# Reading a nanobody interface on tubulin-specific chaperone A

The binder covers a largely helical face of tubulin-specific chaperone A from Agaricomycetidae, where charged and polar side chains lie among hydrophobic ones. It is a nanobody, with binding loops CDR1, CDR2 and CDR3. All structures and effects here come from computation, not experiment.

Target sequence: MSDPASIRRQLKIKTGVATRLLKEGKMYQQEAQDQQRKLDKLSAEMTEEWDVKNATRMMEEADRMIKDSSQRIGNALEDLKAIVLSAKLALGENPDLLNAEKALMEAEKGLDVAIV

Starting binder: QVQLQESGGGSVQAGGSLRLSCVASGSISRIHTMDWYRQAPGKQRELVAGIYGGVPLKYGDFVKGRFTISRDNAKNTVYLQMDSLKPEDTAVYYCAADVIKLIGGDIEYWGHGTQVTVSS

Backbone model:
Amino acid sequence: MSDPASIRRQLKIKTGVATRLLKEGKMYQQEAQDQQRKLDKLSAEMTEEWDVKNATRMMEEADRMIKDSSQRIGNALEDLKAIVLSAKLALGENPDLLNAEKALMEAEKGLDVAIV
Amino acid sequence: QVQLQESGGGSVQAGGSLRLSCVASGSISRIHTMDWYRQAPGKQRELVAGIYGGVPLKYGDFVKGRFTISRDNAKNTVYLQMDSLKPEDTAVYYCAADVIKLIGGDIEYWGHGTQVTVSS
């Protein structure tokens, strides 16, 4: 079982990783929406076929980035949940624990899904 | 949650046409693809057509140019125009959507289906 100082360090690190990944993922979501709007305009305007194919490839890449980001976020949130459970057993109330729990709650609020 | 509602099914004589609609509603982050599937009695569900971002990607081999998938970008609606219908096209037609979520990953949603019956 890890000592309290090690647990506090992991709380800070894993909270930071999860927070950064969520911010980056939201940016990729916005980029995909922007590319969708561009593709819609090109298709409606009957522009050159090459331009439509190129815009489609860029949108496909944006979607791949979202999928990759989602996998990395999922892993980071699982890691964060695990260390939060360890911290609850090893530490009393602690600012790093509260910050980690806040980050988990904020991630859950970002879900477009019913939460039990 | 995403909700999908099909409409436009019904009965038609062979050689006729139908236009199916699928409306997506609810909290929608990013719909990656929307597809039409069909399932005839005693058969497995099979792909009819798929659309990605407003671009038709694929059609089932049995379609042979008779069906056209399209999307109305303003209405979150996907259409399946079915022409030159044959009795073997008789099936329940389902709309499906793959939604890319940042948290929770890819989620597949299905509509309840609409019956298409093609008589000789």

Numbering runs sequentially along each chain, without an antibody scheme. Swaps are always in the binder. Each mutant is built from and compared with the reference, the best design so far, beginning with the starting binder.

## 1. V55G/I100K

With V55G/I100K, predicted affinity decreases sharply. In the reference, CDR2's V55 only grazes target T56, while CDR3's I100 rests against target D63, I66 and K67. A lysine might be repelled by K67, but the mutant has no reliable pose, and neither swap can be blamed alone.

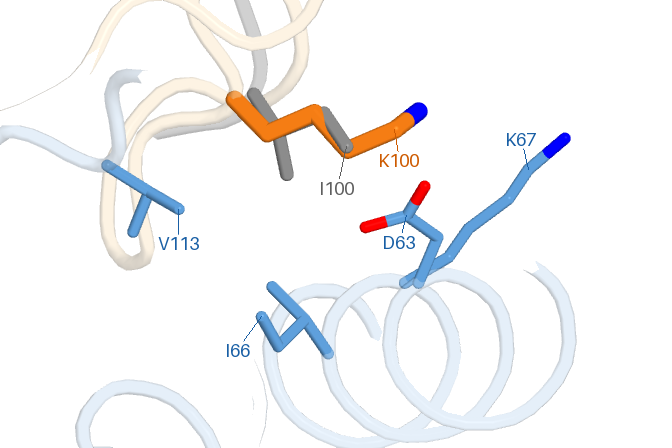
I100K, with the old side chain in gray, the new one in orange and target D63, I66, K67 and V113 in blue. Dashes in these pictures mark polar contacts in a single prediction; the discussion ignores those that don't recur across predictions.

## 2. I100Q/I103L

I100Q/I103L comes out behind in the prediction. Both CDR3 isoleucines make packing contacts in the reference, I103 with target L22, A107 and L111. One swap adds polarity and the other moves a branch point. Either could spoil the fit, but the mutant cannot be placed with confidence.

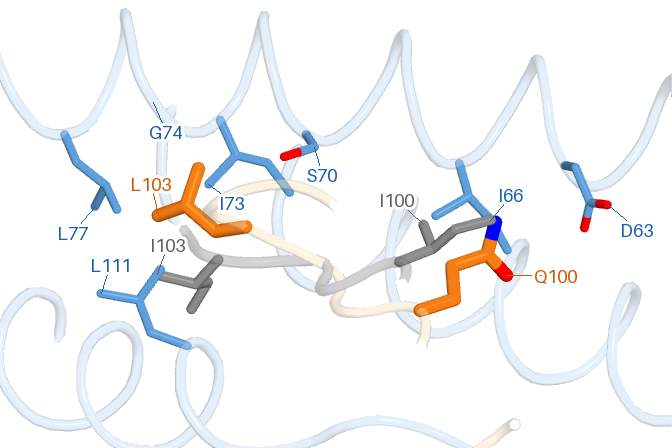
I100Q and I103L among target D63, I66, I73 and L111.

## 3. V55A/L102P

Computed binding goes down with V55A/L102P. The binder's L102 lies against target G25, K26, Q29 and I73, and its backbone hydrogen-bonds to target S70. Proline restricts the backbone and lacks an amide hydrogen, so it may disturb this arrangement, though there is no dependable pose and V55A may contribute.

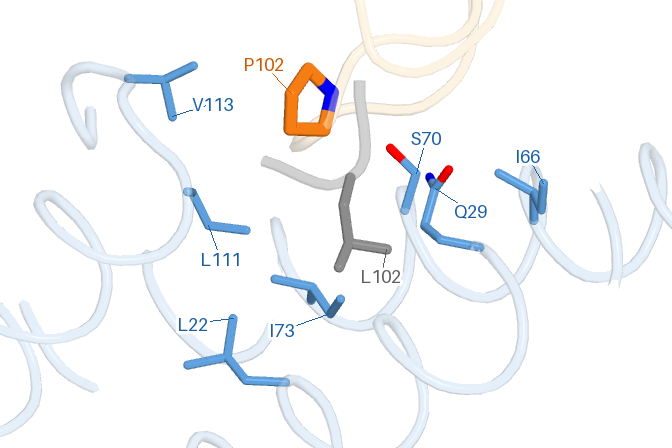
L102P near target Q29, S70 and I73.

## 4. D106E

D106E leaves predicted affinity about the same, and the reference stays. Both acids form a salt bridge from CDR3 to target K67, whose flexible side chain presumably accommodates either length.

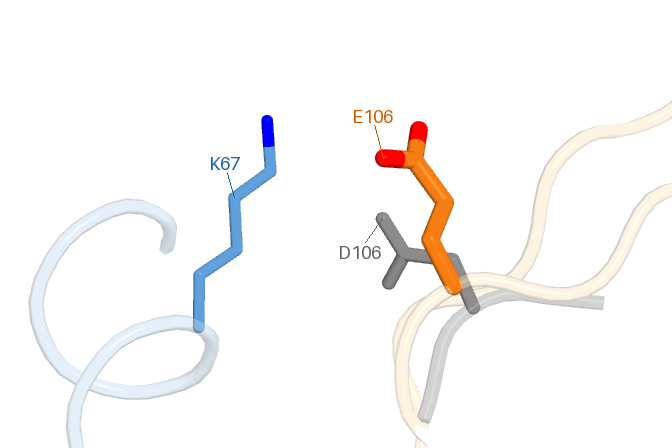
D106E beside target K67.

## 5. L102Y/Y109L

The modelled interface improves with L102Y/Y109L, which becomes the reference. The pose shifts, and Y102 meets target Q29 and G110 in place of the leucine's contacts. In CDR1, S27 gains contact with target L111 and S29 a hydrogen bond to target Q29. Binder position 109 has no lasting contact before or after, so the tyrosine is the likelier cause, but it is not tested alone.

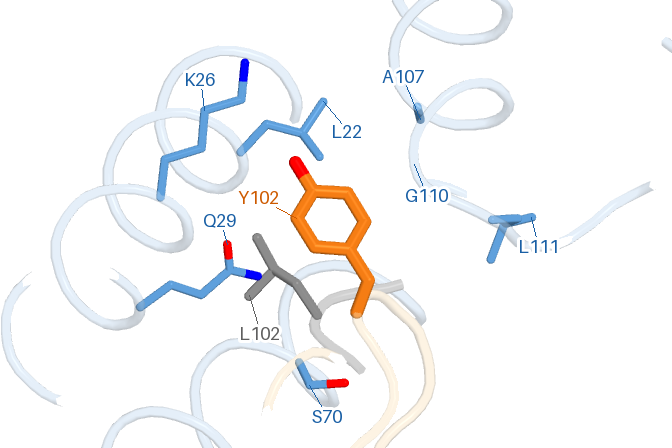
L102Y among target L22, K26, Q29 and G110.

## 6. R30Y/I31P

R30Y/I31P falls far behind in the prediction. In the reference's CDR1, R30 hydrogen-bonds to target Q36, touches M59 and I66, and forms a salt bridge with D63, while its neighbor I31 makes no stable contact. Losing the charge pair is a plausible cost, although no trustworthy pose emerges.

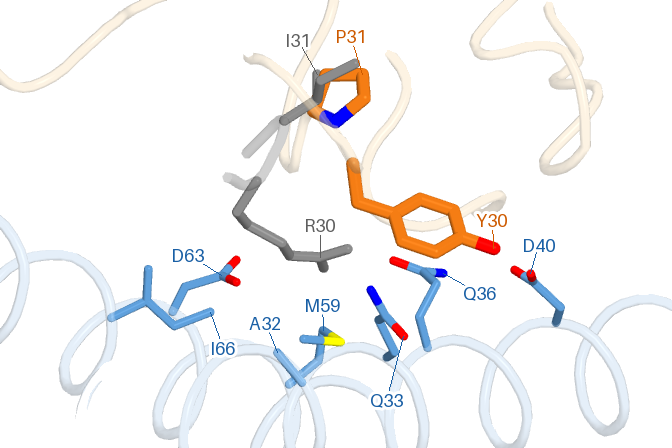
R30Y and I31P laid onto the earlier pose, near target Q36, M59, D63 and I66.

## 7. R30Y/D98R

Predicted affinity increases with R30Y/D98R, and both swaps are carried forward. In a shifted pose, Y30 lies along target Q29, A32, Q33 and I66 and keeps a hydrogen bond to Q36. In CDR3, D98 had no consistent partner, but R98 forms a salt bridge with target D63, despite the like charge of target K67 nearby. It appears to take over the role of R30.

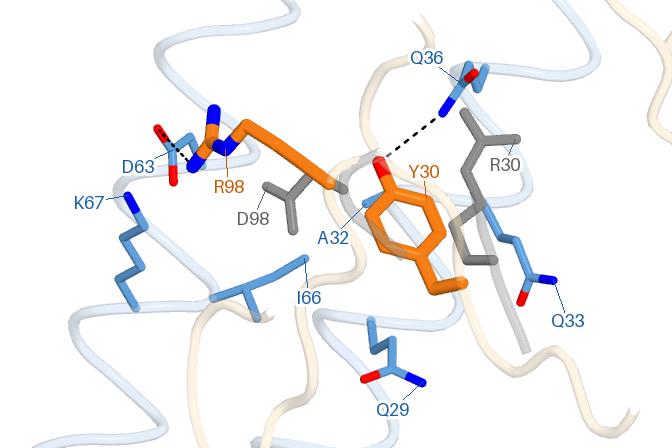
R30Y and D98R with target Q33, Q36, D63 and K67, the old binder laid onto the new pose.

## 8. Y52D/I100M

With Y52D/I100M, the modelled interface deteriorates and the binder adopts a different pose. CDR2's Y52 covers target Q36, L39, M58 and M59, whereas D52 holds no contact. M100 meets target S70 and Q71 instead of D63, I66 and K67. A short acid seems ill suited to a largely hydrophobic patch, but the two effects cannot be separated.

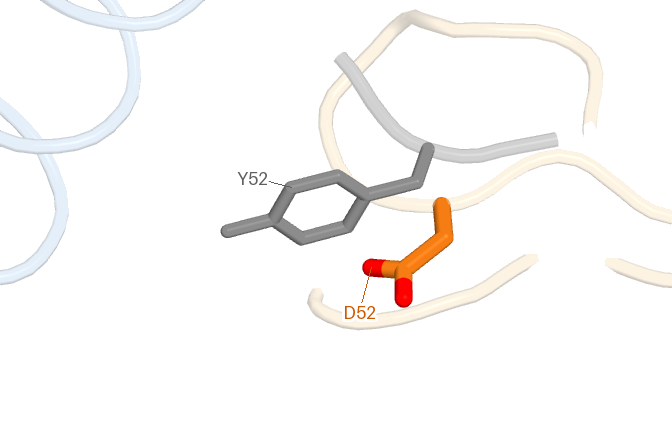
Y52D, with the old binder laid onto the new pose and no target residue close enough to draw.

## 9. L57I

Computed binding is essentially unchanged by L57I, so the leucine stays. In CDR2, L57 touches target A55, T56 and M59, while isoleucine reaches only A55. The extra contacts apparently contribute little.

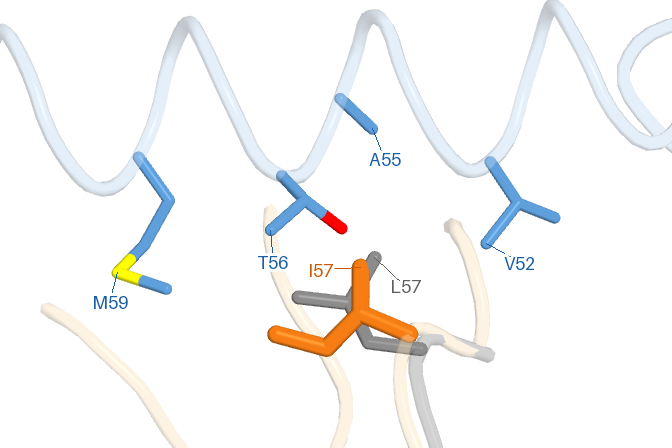
L57I beside target A55, T56 and M59.

## 10. I31P

I31P comes out ahead in the prediction and joins the reference. A backbone hydrogen bond to target Q36 gives way to contact between the proline and target A32. The binder's Y30 moves from target Q29 and A32 toward Q36 and R37, and hydrogen-bonds to D40. Proline may hold CDR1 in a shape that favors this placement.

This design differs from mutant 6 only by D98R, so the predicted value of the two CDR1 swaps depends on a residue in another loop.

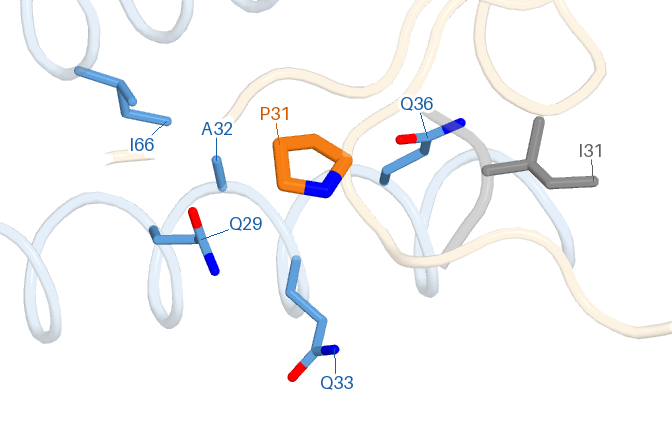
I31P near target A32, Q33 and Q36, the old binder laid onto the new pose.

## 11. G54F

Predicted affinity decreases with G54F. The CDR2 glycine only skims target L39, D40 and S43, whereas phenylalanine presses against L39, S43, M46 and A55. However, the pose shifts and the binder's Y30 loses target R37 and D40. The added bulk seems to cost more elsewhere than it gains locally.

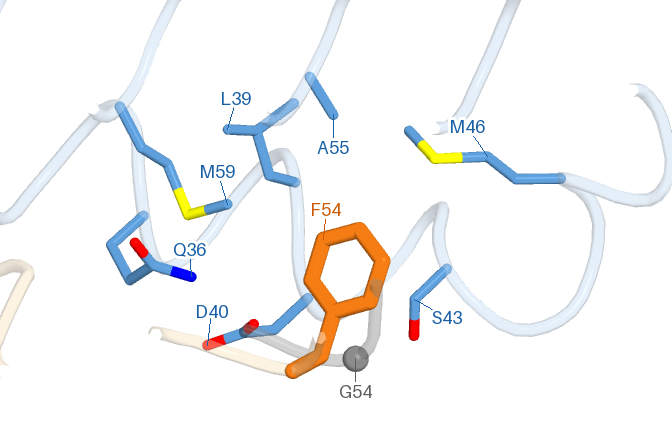
G54F among target L39, S43, M46 and A55.

## 12. G54F/I107T

For G54F/I107T, computed binding goes down. Here F54 touches target D40 and makes a backbone hydrogen bond to it, while the binder's Y30 no longer rests against that residue. In CDR3, the smaller, polar T107 gives up the isoleucine's contact with target I115. Since G54F is unfavorable alone, the effect of I107T is unclear.

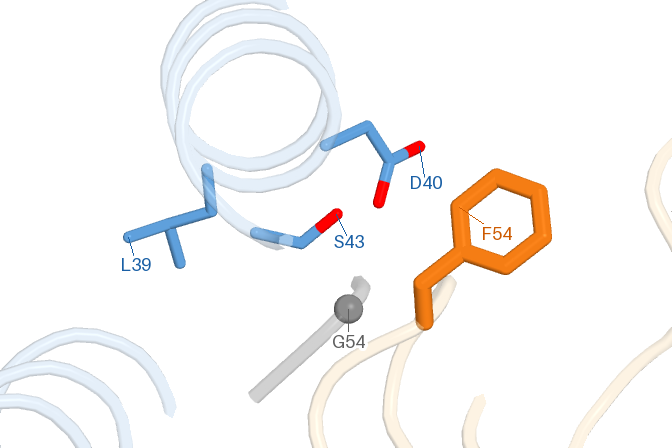
G54F near target L39, D40 and S43.

## 13. G53S/G54F

The modelled interface deteriorates with G53S/G54F. Two lightly touching glycines give way to a serine that hydrogen-bonds to target D40 and a ring against D40 and S43. Meanwhile, the binder's Y30 loses its own bond to D40, along with target Q33 and R37. CDR2 may be competing with CDR1 for the same surface.

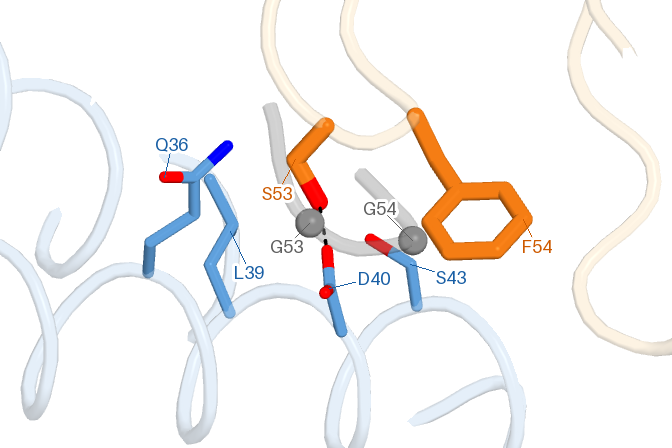
G53S and G54F beside target Q36, L39, D40 and S43.

## 14. Y52H/L57Q

Y52H/L57Q comes out behind in the prediction. The binder's Y52 hydrogen-bonds to target Q35 and covers Q36, L39 and M59. Histidine keeps only M59 and bonds to D63 instead, while Q57 merely brushes the target where leucine sat against A55, T56 and M59. Reduced hydrophobic contact from either swap could explain the result.

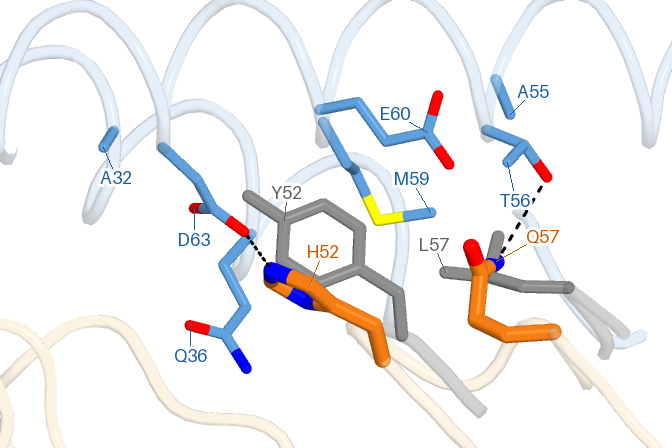
Y52H and L57Q near target T56, M59 and D63.

## 15. G53S

G53S alone lowers predicted affinity. Serine adds contact with target Q36 and L39, where glycine hardly reached the surface, but the binder's Y30 no longer lies against target D40. Even a small side chain may crowd this spot, or the loop may need glycine's backbone freedom.

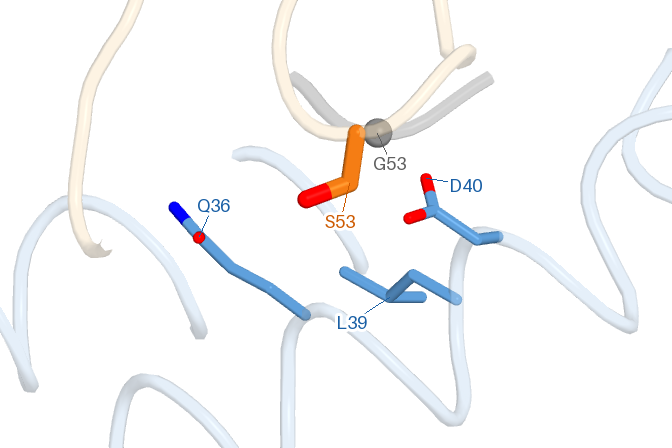
G53S beside target Q36, L39 and D40.

## 16. Y102R

Computed binding goes down steeply with Y102R. In the reference, Y102 nestles among target L22, G25, K26, Q29 and I73, with backbone hydrogen bonds to Q29 and S70. Arginine keeps only the Q29 side-chain contact and the S70 bond, and the binder's Y30 loses target R37 and D40. A flexible positive side chain probably fills this partly hydrophobic site beside K26 poorly.

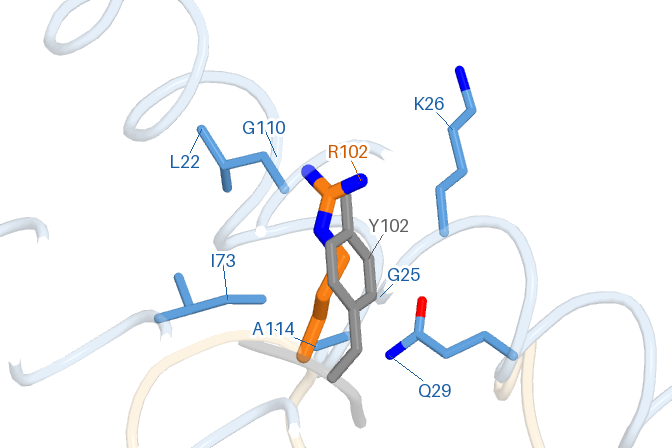
Y102R among target L22, K26, Q29 and I73.

## 17. I100K/Y102L

With I100K/Y102L, predicted affinity decreases. K100 gains a salt bridge to target D63, but loses I66 and sits near the like-charged K67. L102 retains target G25, K26, I73 and the S70 bond, but gives up L22 and Q29. Each swap sheds some packing, so either may be responsible.

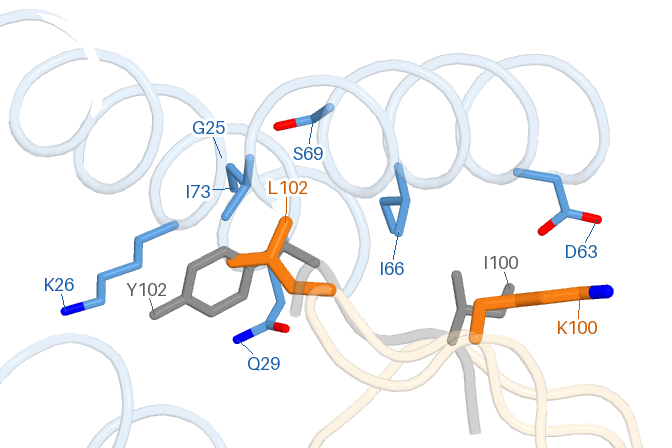
I100K and Y102L near target K26, D63, I66 and I73.

## 18. G53S/Y102S

The modelled interface deteriorates markedly with G53S/Y102S. The pose shifts, with S53 hydrogen-bonding to target Q36 and S102 to the backbone of target G110 and V113. The tyrosine's packing is gone, and the new bonds apparently cannot replace it. G53S, unfavorable alone, may add to the loss.

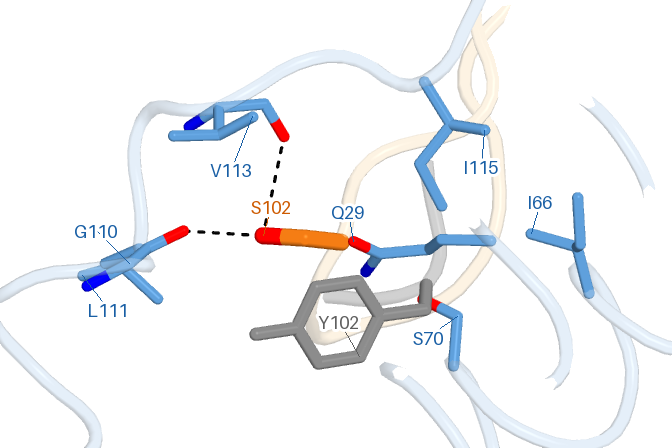
Y102S near target Q29, G110 and V113.

## 19. P31S/Y102R

P31S/Y102R ends up far behind in the prediction. S31 loses the proline's contact with target A32 and only grazes Q36, while R102 keeps just the backbone bond to target S70. The pose shifts, and the binder's Y30 again leaves target R37 and D40. Y102R alone causes a large predicted loss, so the share of P31S is unknown.

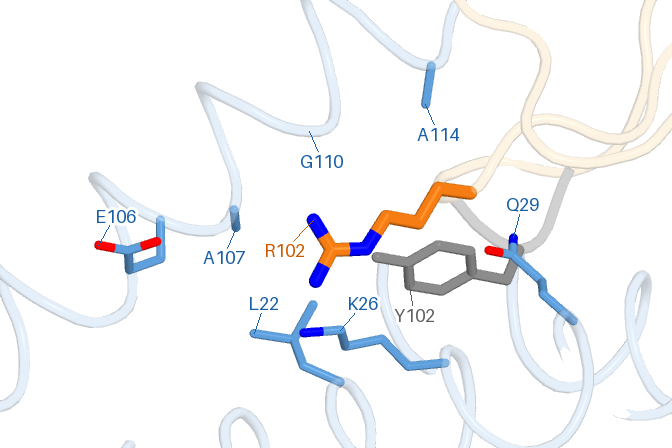
Y102R near target L22, K26, Q29 and G110.

## What the predictions favor

The best design is mutant 10, which carries R30Y/I31P/D98R/L102Y/Y109L. It comes out far ahead of the start in the prediction, with a moderately confident modelled interface.

Final binder: QVQLQESGGGSVQAGGSLRLSCVASGSISYPHTMDWYRQAPGKQRELVAGIYGGVPLKYGDFVKGRFTISRDNAKNTVYLQMDSLKPEDTAVYYCAARVIKYIGGDIELWGHGTQVTVSS

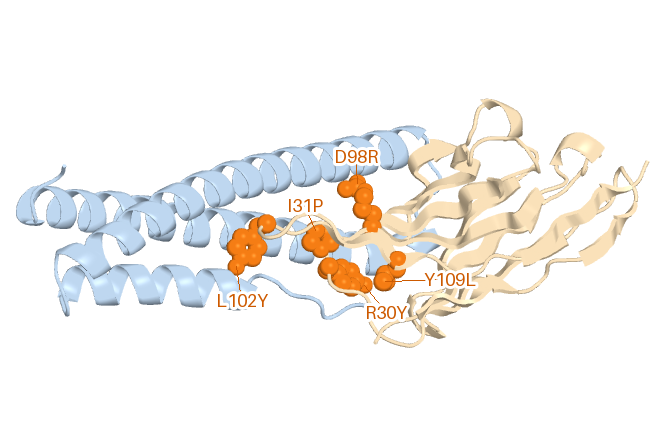
The final complex, with the target in pale blue, the binder in pale orange and side chains that differ from the start as orange spheres.

In CDR3, the predictions favor tyrosine at 102, filling the site formed by target L22, G25, K26, Q29 and I73. Isoleucines at 100 and 103 provide further packing, though neither is tested alone. Arginine at 98 pairs with target D63, and either acid at 106 can pair with target K67.

In CDR1, they favor Y30 and P31 along the target helix from A32 to D40, provided R98 is present. In CDR2, they favor glycines at 53 and 54 and tolerate leucine or isoleucine at 57. Tyrosine at 52 appears to suit target L39 and M59, although it is only changed alongside other swaps.

The changes to avoid are arginine and probably serine at 102, added bulk at 53 or 54, and removing R30 without another partner for target D63. In these models, a new contact rarely pays if it pulls the binder's Y30 away from target D40.